# Minibinder substitutions against bacterial aspartate carbamoyltransferase

Target, bacterial aspartate carbamoyltransferase: MTDSFDFKGRHIIDTEDLSTEQILHLVDVADRIQAMGAEALDLAKGKILATLFWEPSTRTRLSFEAAMFKLGGNVLGFSEASTSSAAKGETLADTIKTVSLYSDIIAMRHPMEGSALASTFYSEVPVINGGDGAHLHPTQTLGDIYSLFKEKGDLKGLKMGFLGDLLFGRTIHTLVRLLTRFGVEMHFFSPEGLNIPDYVRGSLEEKGAVFTESEDMNGHLADLDVLYVTRIQKERFFSEEEYLRKQNSYRIDLEIMEKAKEDLLVLHPLPRNEEIAPEVDRLPNAGYFRQATYGMHMRMALISKCLGVL

Starting binder: MKKELENVVKFMIELRNNGLPKEQVYKVLKYFMDRYGADEKLYELLEKFYETGDESYLIEMIEYLEQ

Computed backbone of the complex, before any changes:
Amino acid sequence: MTDSFDFKGRHIIDTEDLSTEQILHLVDVADRIQAMGAEALDLAKGKILATLFWEPSTRTRLSFEAAMFKLGGNVLGFSEASTSSAAKGETLADTIKTVSLYSDIIAMRHPMEGSALASTFYSEVPVINGGDGAHLHPTQTLGDIYSLFKEKGDLKGLKMGFLGDLLFGRTIHTLVRLLTRFGVEMHFFSPEGLNIPDYVRGSLEEKGAVFTESEDMNGHLADLDVLYVTRIQKERFFSEEEYLRKQNSYRIDLEIMEKAKEDLLVLHPLPRNEEIAPEVDRLPNAGYFRQATYGMHMRMALISKCLGVL
Amino acid sequence: MKKELENVVKFMIELRNNGLPKEQVYKVLKYFMDRYGADEKLYELLEKFYETGDESYLIEMIEYLEQ
């Protein structure tokens, strides 16, 4: 009988391929790893993680590498295509085949959608998708789920707001589709033209999600349990004046926090620009730095499970 | 979304030239088509590619998406 919680040799490409029970299992493993502290240093001793980042992402790469170091393993790889053999024309296939001979597990980020899934054909070892193209970011999504469980406990009935650019923010798209499984009530706040994409909305409707869309969060602030903040990019506006007006109306500062529930959790995938005022950092509501640590623990859980050491 | 699917198809043709089997091409394309909500024409072309191995169907998918 195959154990559905046995991940040894498994690739992690998307969260849609994981059952709710498997996701809850990963949350439990991440929590167990956090409780182990230094005992986790024996789990991946002698193992090598390859961090292959054709598309730069300093935070994601460092989180994977820190995760492997805290498991007692080692890392190798590259941080951008220009410093890799790809700059000399080496194919994805040859890079993955070669690196998989040197390592026990691969974490990769590539600008082309489909690259991670295609790479599972070439690789002799598990592949964890660190982001491919515009729409998949599974380890961020799983880290965010873990953050919610750690900070709020049961997610059923949780009222969660999403604020900012919801059209181009890939972390939002994967996360919101997954949150439907946990009974989260979702409230989307975006400038006109930056709403969640039609395919995301359609998916939420098909799954029977409870959600609203509006430009103004003021009517919801007093009731939200969580506010997930994203950037609004200047490039999305016709003029700098329009951008500044919209960004200012979407900025989280101490005044906005005074209108919210006392225990509102503020999350942000980072890096931030001006959407969260630095004064908010001192509040217990400021969960976005703890979120980074939770993300690292989830990556430790994924690595451990895929290697079969937990 | 049409542009993202077009880019995935083009990328699969590239990987096909580097030895990716039609079964993996099918798997990747079906996955993203399901996720983005592709229409019946795209599914028909993908199935014809899978049945025949004929890459002209992938090119036809690109042409259709460029319309």

All structures and binding outcomes described here were computational predictions rather than measurements.

## Trial 1: E4K and V28L

With E4K in its first helix and V28L in its second, the binder ranked lower than the starting design, which remained the running best. Binder E4 had rested against target E113, whereas lysine only grazed target A134. Binder V28 had fitted against target G114, L117 and A118, but leucine kept only L117. The longer side chain may have suited that patch poorly, although neither substitution was tested alone.

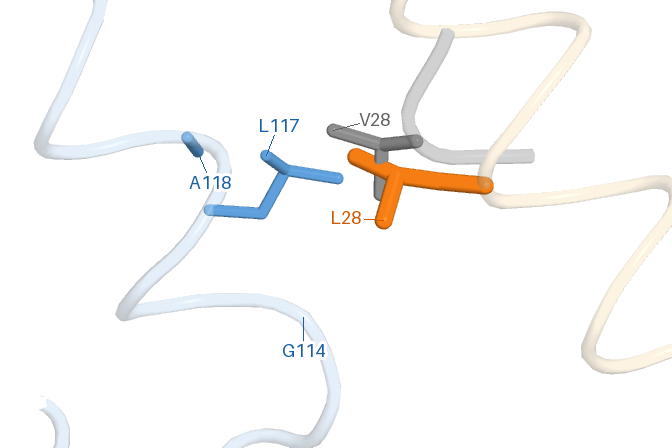
V28L beside target G114, L117 and A118, with the old side chain in gray, the new one in orange and target residues in blue. Dashes in these pictures mark polar contacts in a single prediction; the text follows the consensus of the predictions, so the two can differ.

## Trial 2: R35Y and Y36F

The predicted effect of R35Y and Y36F, both in the second helix, was positive, and the pair was carried forward. Binder R35 had formed a salt bridge with target D14 and a hydrogen bond to T174, but lay near the target's positively charged R177. Tyrosine instead lay against target H135, L136, R177 and Y199, and its backbone hydrogen-bonded to R177. Binder F36 lost the tyrosine's hydrogen bonds to target E113 and H135 while staying against H135 and Y199. Less charge repulsion and broader aromatic packing plausibly outweighed the lost polar interactions.

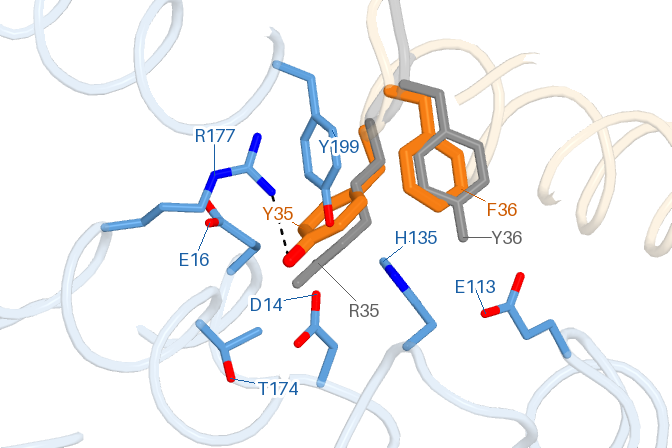
R35Y and Y36F among target D14, E113, H135, T174, R177 and Y199.

## Trial 3: F11W and F32E

Combining F11W in the first helix with F32E in the second sent computed binding down sharply, and both were discarded. Tryptophan left target H110 and spread toward G89, L92, G114 and A118. Glutamate hydrogen-bonded to target H135 and the G114 backbone, but lost the phenylalanine's contact with L136 and approached the negatively charged D132. That repulsion, the bulk of tryptophan, or both could have been responsible.

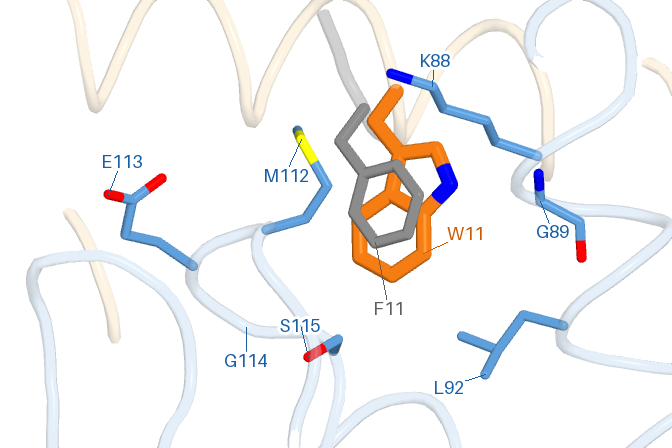
F11W near target G89, L92, M112, G114 and S115.

## Trial 4: V8A and F11L

The first-helix pair V8A and F11L ranked far worse than the running best and was dropped. Alanine settled against target E113, which valine had only brushed. Leucine retained target M112 and S115 and exchanged H110 for L92. Farther away, binder Q24 lost its hydrogen bonds to target T120 and the L117 backbone. Shrinking two neighboring side chains may have altered how the helix sat, but the contacts did not explain so large a decline.

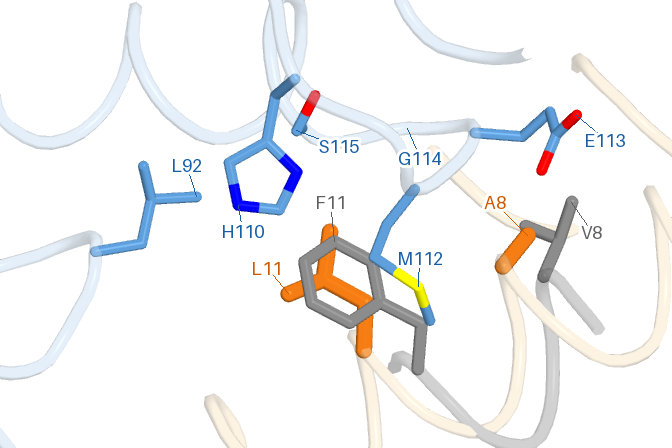
F11L and V8A with target L92, H110, M112, E113 and S115.

## Trial 5: M1F and P21A

M1F at the binder's N-terminus and P21A in the loop between its helices were together predicted to be harmful, so the running best stood. Neither residue at position 1 engaged the target consistently. Proline had leaned on target F121, and alanine did not, although binder K27 picked up that ring. Removing proline might also have loosened the loop.

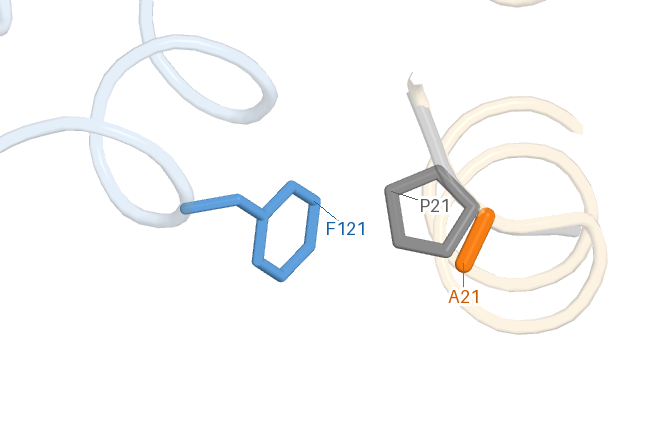
P21A next to target F121.

## Trial 6: F11M and F36W

Computed binding went down steeply with F11M and F36W, and neither was kept. Methionine stayed on target M112 and S115 but traded H110 for G114. Tryptophan held target Y199 while exchanging H135 for E113. A more flexible side chain at binder position 11 or poorer ring packing at 36 could each have contributed.

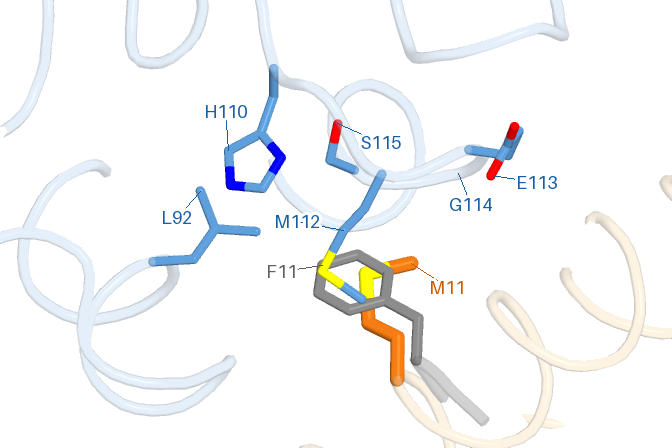
F11M alongside target H110, M112, G114 and S115.

## Trial 7: F11W and Y35A

Pairing F11W with Y35A had a strongly negative predicted effect, leaving the running best unchanged. The binder could not be placed reliably on the target, so its new contacts were unknown. Alanine removed the ring that had covered target H135, L136, R177 and Y199, a likely cost. However, tryptophan at binder position 11 had also featured in the large decline of trial 3.

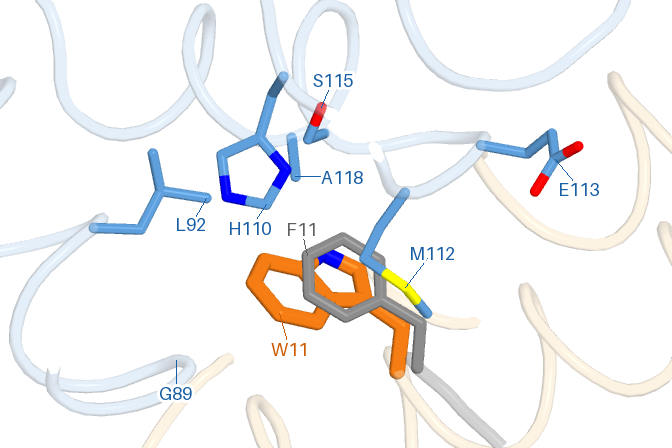
F11W with target L92, H110, M112 and S115.

## Trial 8: M12F and L20F

A variant carrying M12F in the first helix and L20F in the loop ranked much lower and was set aside. Binder M12 had scarcely reached target G114, while phenylalanine pressed against G114 and A118. Binder F20 kept the leucine's contacts with target F121 and Y122 and also reached A118. Meanwhile, binder V28 lost target A118. The added rings may have crowded a patch that valine already filled well.

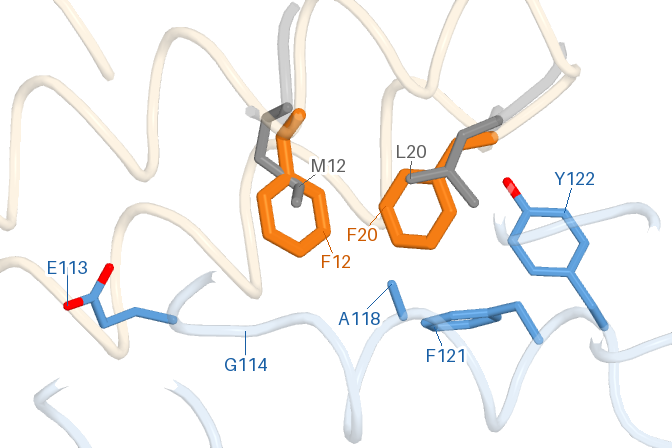
L20F and M12F around target G114, A118, F121 and Y122.

## Trial 9: F32V

On its own, F32V was predicted to be helpful, and it became part of the running best. Phenylalanine had touched target E113, G114, H135 and L136, whereas valine touched only E113. Elsewhere, binder F11 gained target L92 and binder V28 gained target F121, suggesting that the smaller residue let the helices settle differently. Binder Q24 lost its hydrogen bonds here too, so their loss alone was an unlikely explanation for earlier declines.

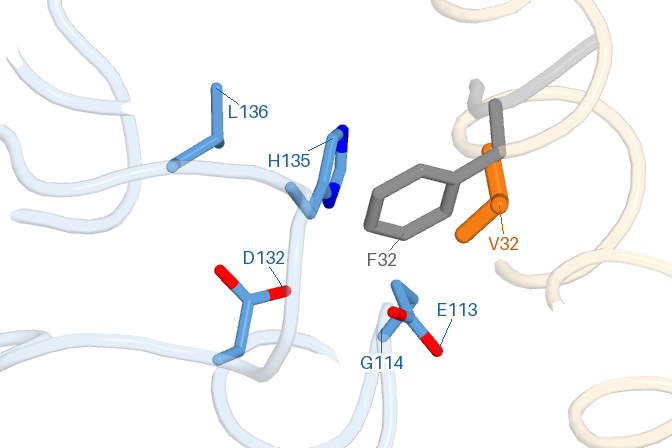
F32V near target E113, G114, D132, H135 and L136.

## Trial 10: V8R and V28S

V8R with V28S was predicted to be very harmful, and both valines were retained. Arginine formed a salt bridge with target E113 and lay against M112. Serine, however, only skimmed target G114 and L117, where valine had nestled among G114, L117, A118 and F121. The binder also shifted on the target. The salt bridge apparently could not offset that shift and the loss of nonpolar packing.

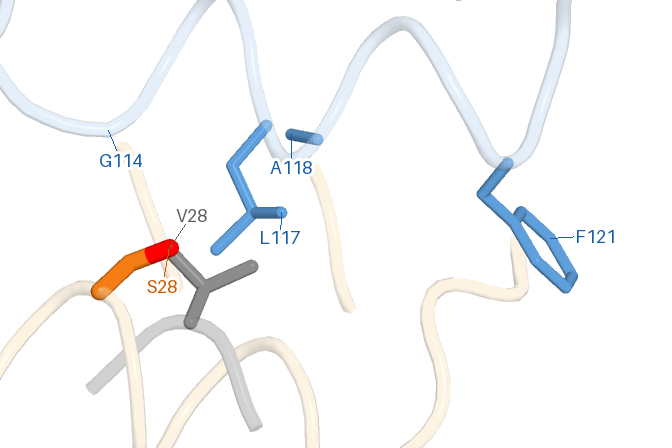
V28S facing target G114, L117, A118 and F121.

## Trial 11: Y35V

The single substitution Y35V ranked worse than the running best, so tyrosine stayed. Its side chain had spanned target H135, L136, R177 and Y199 and hydrogen-bonded to the H135 backbone. Valine reached only target H135. This site probably needed the reach and flat surface of a ring, perhaps with its hydroxyl as well.

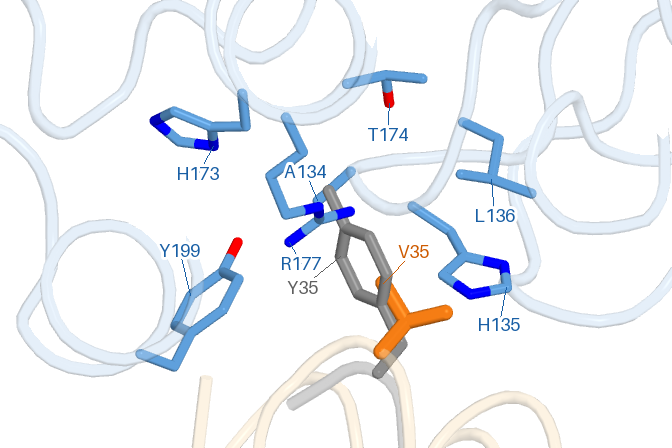
Y35V amid target H135, L136, R177 and Y199.

## Trial 12: F11L and N18E

With F11L and N18E in the first helix, computed binding went up, and both joined the running best. Leucine preserved the phenylalanine's contacts with target L92, M112 and S115. Binder N18 had hardly met target T91, but the longer glutamate rested against it and formed a hydrogen bond. Binder N7 also gained a hydrogen bond to target E113, and binder L15 reached target Y122.

Neither substitution could be credited alone. F11L had fared very differently in trial 4, alongside binder A8, N18 and F32, so the other positions evidently mattered.

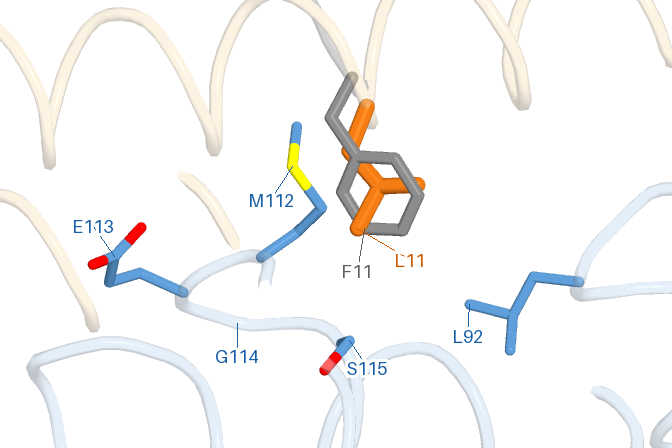
F11L beside target L92, M112 and S115.

## Trial 13: Y31K

Y31K, in the second helix, was predicted to be harmless but brought no clear gain and was not adopted. Tyrosine had hydrogen-bonded to target D14 and touched L117, H135 and L136. Lysine gave up target H135 and L136, kept L117, and formed salt bridges with D14 and D17. Charge pairing seemed roughly to compensate for the lost ring contacts.

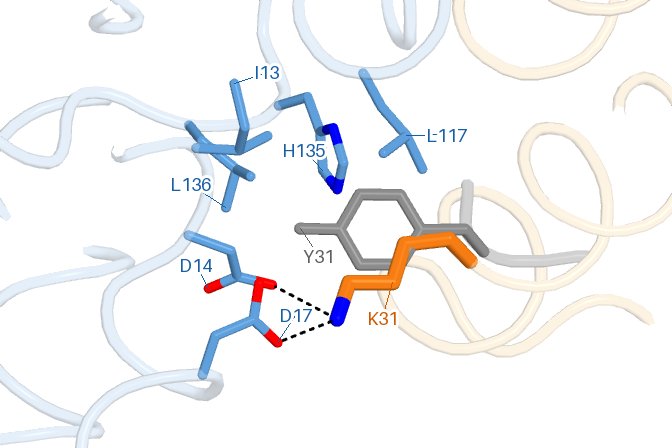
Y31K with target D14, D17, L117, H135 and L136.

## Trial 14: E14T

Computed binding was essentially unchanged by E14T in the first helix, and the running best kept its glutamate. Binder E14 had made only glancing contact with target T91, and threonine had no persistent partner. There was probably little at this position to lose.

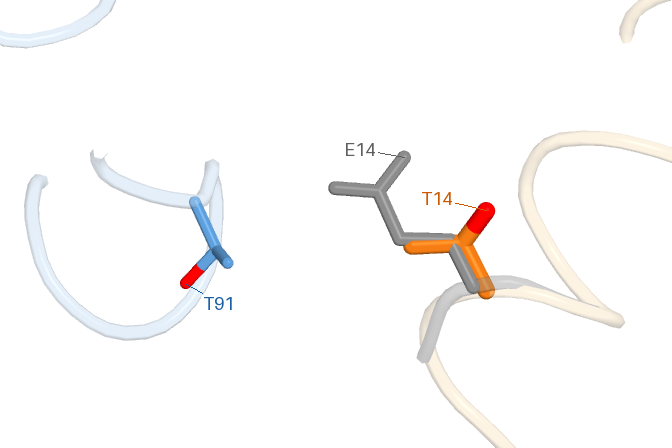
E14T near target T91.

## Trial 15: L11Y and Y35F

Together, L11Y and Y35F ranked far lower and were rejected. Binder Y11 hydrogen-bonded to target H110 but lost the leucine's contact with L92, while binder N7 lost target M112 and E113. Binder F35 preserved the ring packing and added target T174, yet lacked the hydrogen bond to the H135 backbone. Either extra bulk at position 11 or the missing hydroxyl at 35 could have caused the decline.

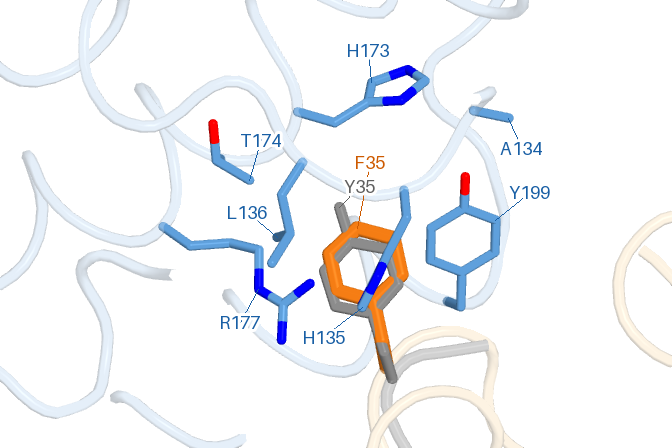
Y35F among target H135, L136, T174, R177 and Y199.

## The overall best design

The design from trial 12 carried F11L, N18E, F32V, R35Y and Y36F. It ranked far better than the starting binder, and its interface was predicted with confidence.

Final binder: MKKELENVVKLMIELRNEGLPKEQVYKVLKYVMDYFGADEKLYELLEKFYETGDESYLIEMIEYLEQ

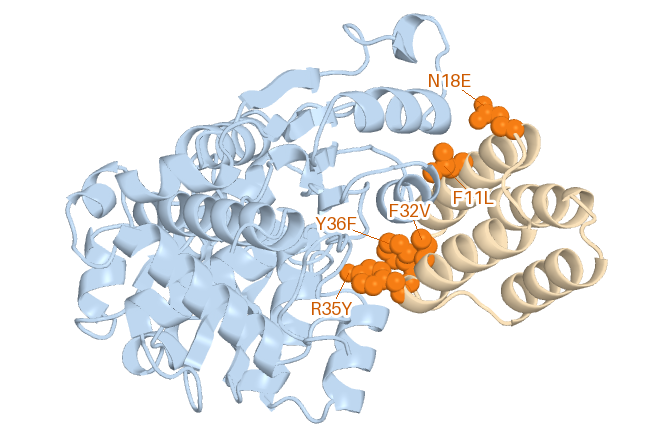
The whole final complex, with the target in pale blue, the binder in pale orange and side chains that differ from the start as orange spheres.

## What the target favored in a binder

The predictions favored compact nonpolar side chains in the middle of the binder's second helix and aromatic ones toward its end. Binder V28 fitted target G114, L117, A118 and F121, while V32 sat against target E113. Binder Y35 and F36 covered the target's H135 and Y199 region. Single substitutions gave the clearest evidence, supporting valine over phenylalanine at 32 and tyrosine over valine at 35. Position 31 accepted either tyrosine or lysine as a partner for target D14.

On the first helix, the favored combination was leucine at 11, against target L92, M112 and S115, with glutamate at 18 hydrogen-bonding to target T91. Binder position 14 appeared to matter little.

The predictions argued against tryptophan, tyrosine or methionine at binder position 11, added rings at 12 and 20, leucine or serine at 28, and like charges near target D132 or R177, although all of that evidence came from paired substitutions. Overall, they favored side chains sized to their patch of the target over those that simply touched more of it.